# Side-chain recognition between a minibinder and a DUF4286 protein

The target, a DUF4286 family protein from Pseudomonadota: MSRYSLVVLLNAAEGRDEELNDWWTNTHIPDVLQIPGFISAQRHRLAEIQRDGAGREWKYLTIYQVDTDDVQNLFDELKRRAGTAQMRSTDSYAPGGQVHLFESVSPLIFPTEGLPNGETFI

The starting binder, 66 residues long: GELRRLAPALAANELTPEEREILDPYFDQFLEEYEAENPGVKVDNMDPIELMNLFKKYFPAYLEAQ

The two are predicted to dock like this:
Amino acid sequence: MSRYSLVVLLNAAEGRDEELNDWWTNTHIPDVLQIPGFISAQRHRLAEIQRDGAGREWKYLTIYQVDTDDVQNLFDELKRRAGTAQMRSTDSYAPGGQVHLFESVSPLIFPTEGLPNGETFI
Amino acid sequence: GELRRLAPALAANELTPEEREILDPYFDQFLEEYEAENPGVKVDNMDPIELMNLFKKYFPAYLEAQ
């Protein structure tokens, strides 16, 4: 069960999306997932269709699921591995990316399968 | 001396864990200077990889100024 989601928002350096995507998926995520407490990661790209007025500042999103009793140690490990072979780097990103940790406040919630007493939702 | 030998390893992303630890106070000093020079920036919200890449430029210049 994930107790946290680490949210990363980043753009590619001009013209270097393919390089960033390849590195992030095939190099960076494997390195991050070696740190105890990281459970999984999924990458996303900003969808073409958005609600009116939505911001479009971030083209790429990664969400890591995290379970740890020591968030500071998890962050310390990220910092400690930067600059070493345990955390292989890229310069294919645009500056100003954001990293935020969110604490889970509910379990995963799924649709209710059928209602009792014969009600049906369409 | 000893610090100057770490700059090439840092640039090559080849620091050992022990060498990386030696740089902790210098990295922390860099983070403070970066926020002071960039009003409105919070390094705690930035990607650690981005911060380390910025530090790779900072550290050799810091050593030359010493």

The site combines a target loop with exposed backbone groups (A82 to T90), the charged K79 on the preceding helix, and a largely nonpolar surface around H28 and Y93. All structures here are modeled, so every effect on binding is a prediction rather than a measurement. Each mutant is made from, and compared with, the best design so far, and replacements are always in the binder.

## N13->S/N45->Y

Both asparagines lie in loops and hydrogen-bond to the target's backbone, N13 at T84, A85 and M87, and N45 at V99. The pair is expected to hurt. No reliable pose emerges, leaving the cause open.

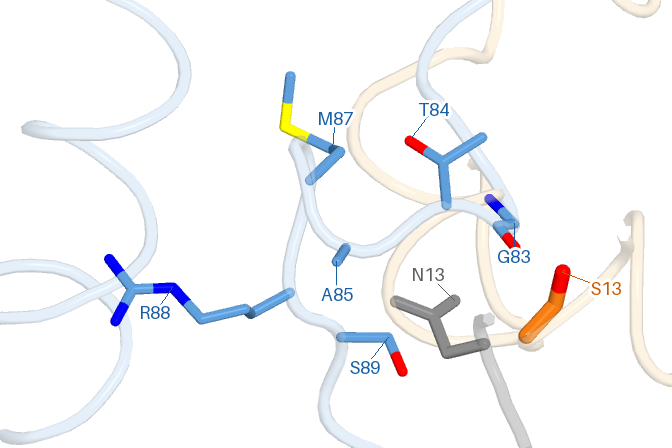
N13->S, overlaid on the earlier pose, with the old side chain gray, the new one orange and target residues, including T84 and M87, blue. These views use one predicted model apiece and draw its polar contacts as dashes; only those that persist from model to model count as bonds in the text.

## N13->D/K56->N

The backbone-binding N13 becomes acidic, while K56 in helix 3, which grazes target S89, loses its charge. Predicted binding is reduced. The binder's placement is uncertain, and neither replacement can be blamed alone.

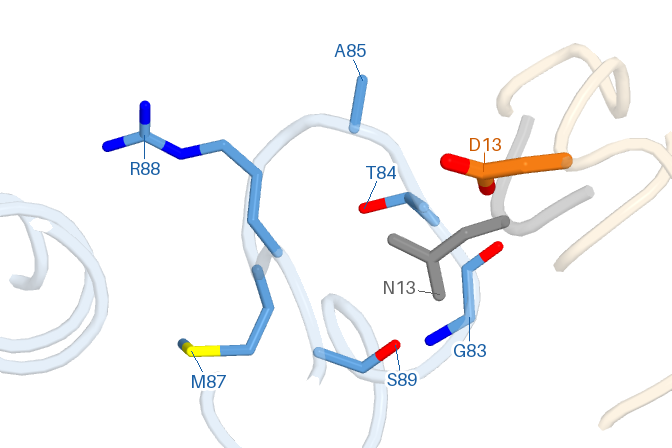
N13->D on the earlier pose, near target A85 and S89.

## L15->S/M52->S

Loop residue L15 rests against target G83, and M52 in helix 3 covers A82 and G83. The predicted effect is negative, with no dependable pose. Serines may be too small and polar to cover this loop.

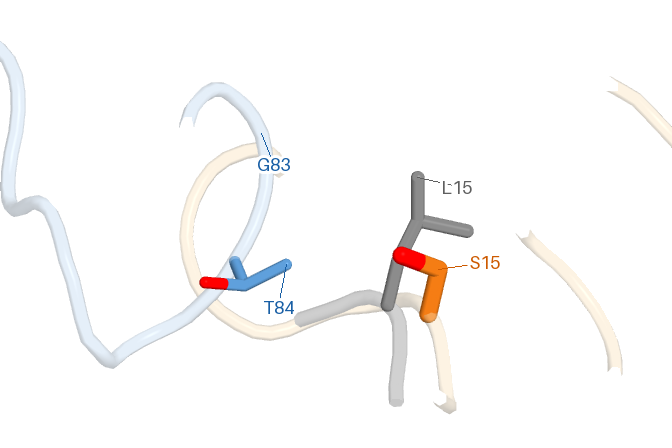
L15->S on the earlier pose, beside target G83 and T84.

## R20->W/I49->S

R20 in helix 2 hydrogen-bonds to the backbone of target K79 and A82; I49 in helix 3 contacts target H28, M87 and Y93. The result is a predicted loss. The pose is unresolved, but losing arginine's donors or isoleucine's bulk could be responsible.

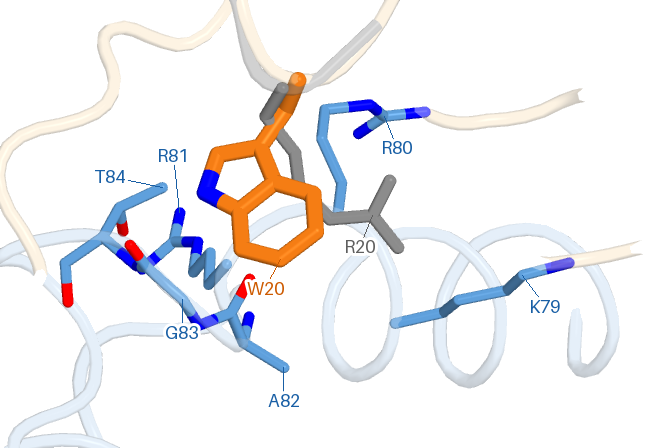
R20->W on the earlier pose, near target K79 and A82.

## N13->D/E50->F

N13 binds the target loop, while E50 in helix 3 touches target Y93 and P95 and bonds to the G96 backbone. This mutant is expected to enhance affinity and is carried forward. D13 keeps the backbone bond to target A85 and adds bonds to S89. F50 lies against Y93 and P95, rings that plausibly suit an aromatic neighbor, though the two contributions cannot be separated.

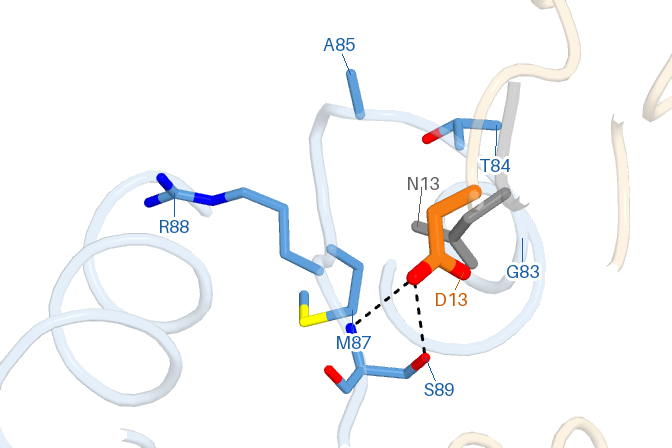
N13->D beside target A85, M87 and S89.

## A9->V/I49->L

A9 in helix 1 brushes target G83, and I49 sits among target H28, A82 and M87. A large predicted loss follows, without a trustworthy pose. Valine may crowd the loop, or the recess may require isoleucine's particular branching.

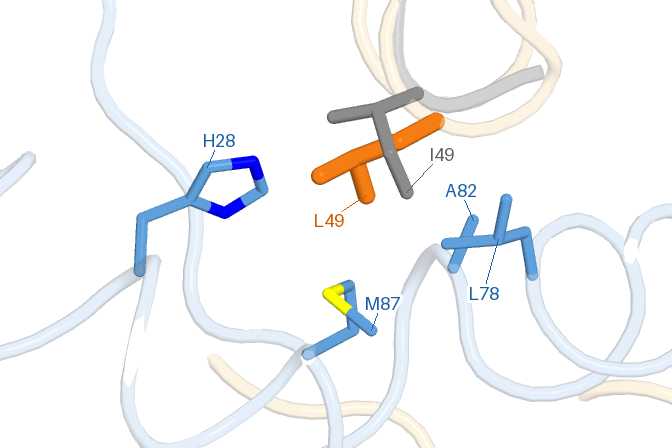
I49->L on the earlier pose, among target H28, A82 and M87.

## R20->Q/L31->Q

In helix 2, R20 holds the target backbone at K79 and A82, while L31 just reaches K79. These replacements are expected to hurt greatly. No pose is secure; glutamine may lack the reach and charge that arginine offers the carbonyls at a helix end.

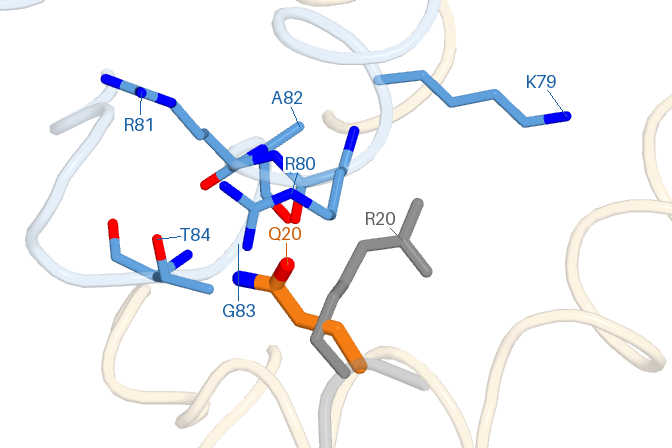
R20->Q on the earlier pose, near target K79 and A82.

## R20->L/M52->Q

R20 and M52 both meet target A82, through a hydrogen bond and packing respectively. Predicted binding is sharply reduced, and the geometry is uncertain. Leucine's side chain cannot donate hydrogen bonds, a likely cost, although the more polar Q52 may contribute.

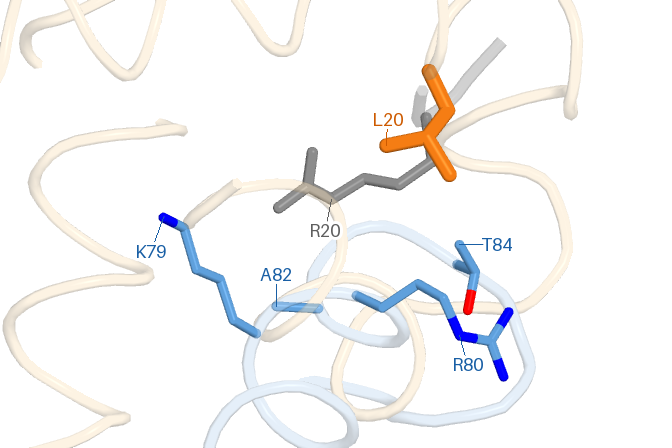
R20->L on the earlier pose, near target A82 and T84.

## G1->S/P48->D

The terminal G1 has no lasting target contact; P48 in helix 3 leans on target L78 and K79. The predicted effect is positive, and both replacements are kept. D48 touches the same residues, while binder D47 moves from target V99 to Y93 and binder I49 gains target W23. This local adjustment may underlie the gain.

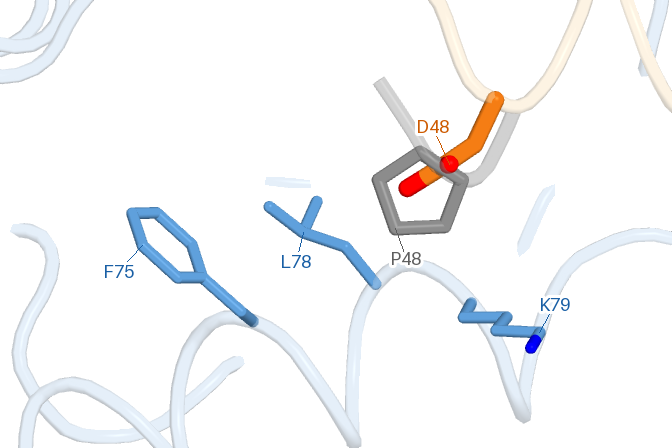
P48->D beside target F75, L78 and K79.

## E32->K

E32 in helix 2 has no persistent partner on the target. Predicted binding is essentially unchanged, and the replacement is not retained. Lysine finds no partner either, which probably explains why reversing the charge matters so little.

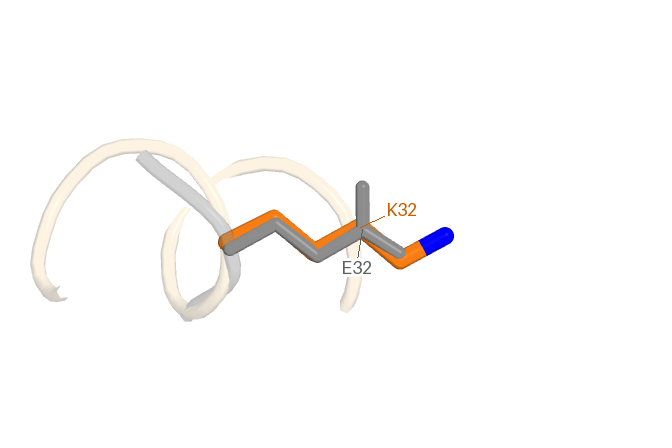
E32->K, with no target residue close enough to draw.

## D47->M

Loop residue D47 touches and hydrogen-bonds to target Y93. Methionine is expected to help and joins the best design so far. M47 lies against target W24 and H28, while binder F50 gains target L10 and binder N53 bonds to Y93, though I49 loses some packing. A flexible, nonpolar chain probably suits these rings better than a carboxylate.

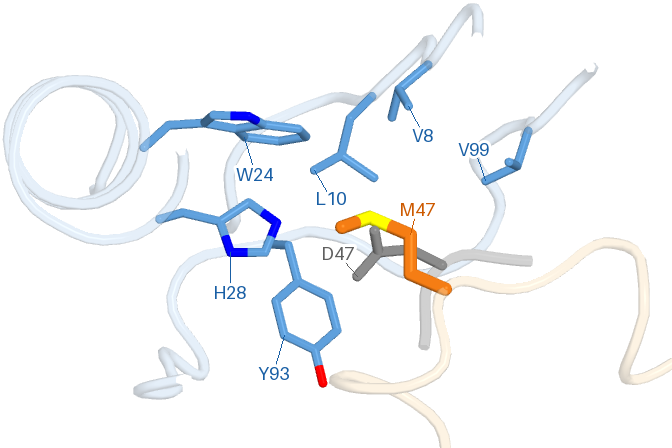
D47->M among target W24, H28 and Y93.

## E32->K/D48->P

E32 makes no steady contact, and D48 adjoins target L78 and K79. The outcome is a predicted gain, so both replacements stay. K32 remains free and P48 keeps those neighbors; binder I49 regains target H28 and binder F50 reaches W23, although some bonds to target S89 disappear.

Since E32->K alone is neutral, proline is the likelier contributor. Yet its earlier removal also accompanies a gain, so its value may depend on neighbors such as M47.

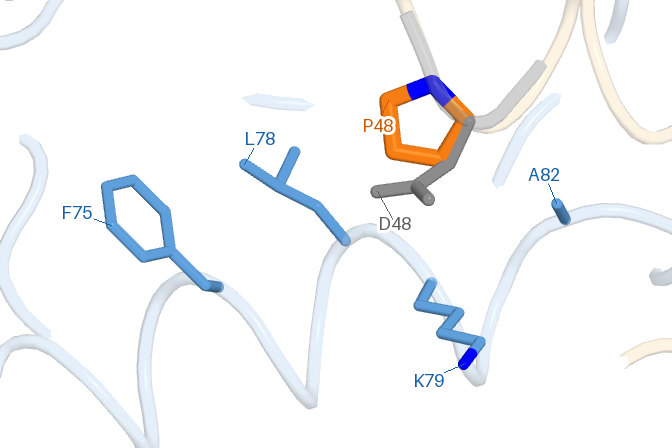
D48->P beside target L78, K79 and A82.

## P48->W/N53->E

P48 contacts target L78 and K79, while N53, further along helix 3, hydrogen-bonds to target S89, Y93 and the T90 backbone. This mutant is expected to reduce affinity substantially. W48 keeps proline's partners, but E53 retains only the S89 bond. Loss of the amide donor is a plausible cause, though tryptophan's bulk may also matter.

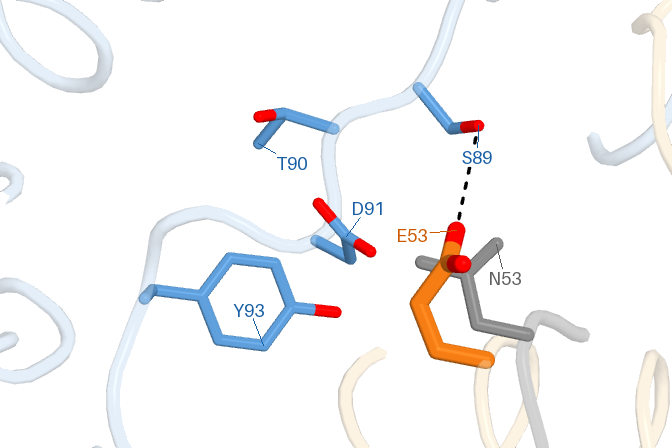
N53->E near target S89, T90 and Y93.

## E14->N/L31->I

Loop residue E14 shares a backbone hydrogen bond with target G83, and L31 skims target K79. The predicted effect is negative. Both contacts survive and binder D13 merely slips off G83, so the contacts offer little explanation.

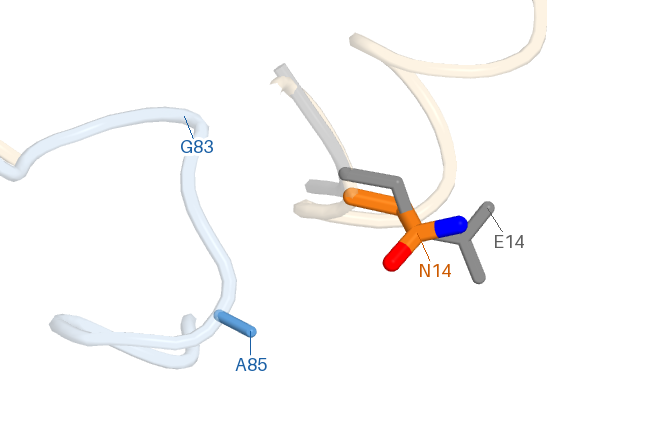
E14->N beside target G83 and A85.

## R20->K/N53->R

R20 binds the backbone of target K79, R80 and A82; N53 links target S89, T90 and Y93. The predicted loss is large. K20 preserves the backbone bonds, but R53 shifts to target D91 and Y93, and binder I49 leaves H28 and M87. The long R53 may displace helix 3, although lysine could share the blame.

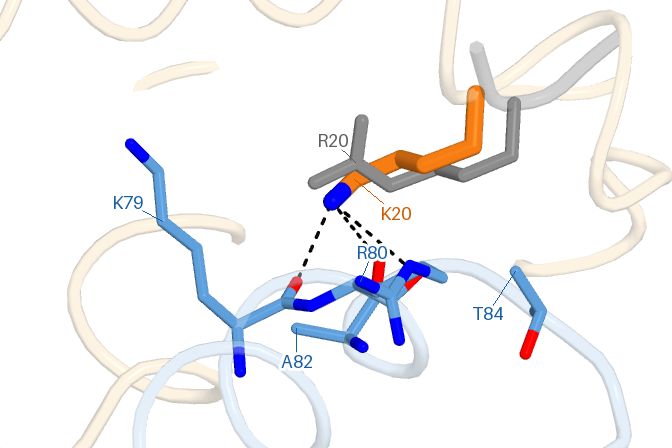
R20->K near target K79, R80 and A82.

## D28->R/M47->L

D28 in helix 2 forms a salt bridge with target K79, and M47 spans target V8, W24 and H28. Predicted binding is greatly reduced. R28 loses the bridge, as expected for like charges, and L47 touches target V8 and V99 but neither ring. Either change could account for the decline.

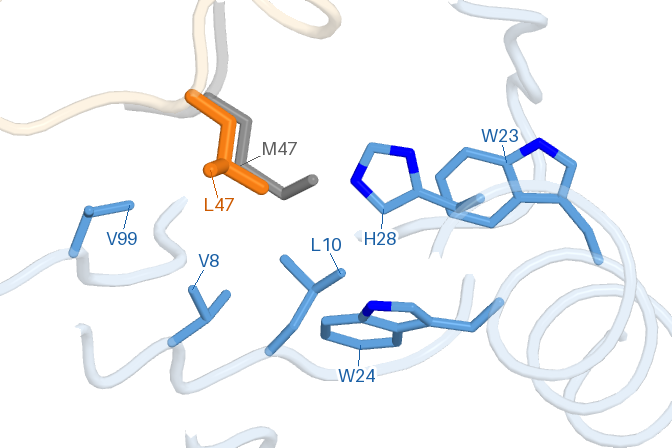
M47->L among target V8, W24, H28 and V99.

## The final design and the target's preferences

The best design overall carries G1->S/N13->D/E32->K/D47->M/E50->F, with proline restored at 48. Its modeled interface is confident, and predicted binding is much improved over the start.

Its sequence: SELRRLAPALAADELTPEEREILDPYFDQFLKEYEAENPGVKVDNMMPIFLMNLFKKYFPAYLEAQ

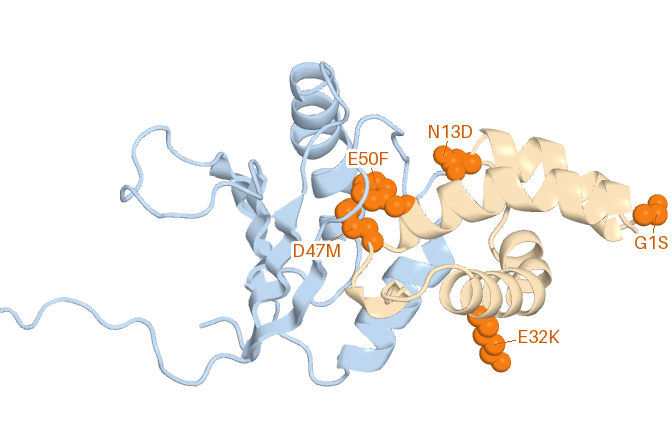
The final complex, with the target pale blue, the binder pale orange and side chains that differ from the start as orange spheres.

The predictions favor a nonpolar cluster on the binder: methionine at 47 against target W24 and H28, isoleucine at 49 between W23 and M87, and phenylalanine at 50 against L10, W23 and Y93. Of these, only M47 is tested alone. Position 48 accommodates proline or aspartate.

Around this cluster, they favor arginine at 20 for the target's helix-end carbonyls, aspartate at 28 for target K79, and asparagine at 53 for target S89, T90 and Y93. Binder residues 13 to 15 hold the target loop through backbone bonds, with L15 and M52 supplying nonpolar cover. Judging from paired replacements, the changes to avoid are substituting R20, reshaping I49 or M47, making L15 or M52 polar, reversing the charge at 28, and placing a long, charged side chain at 53.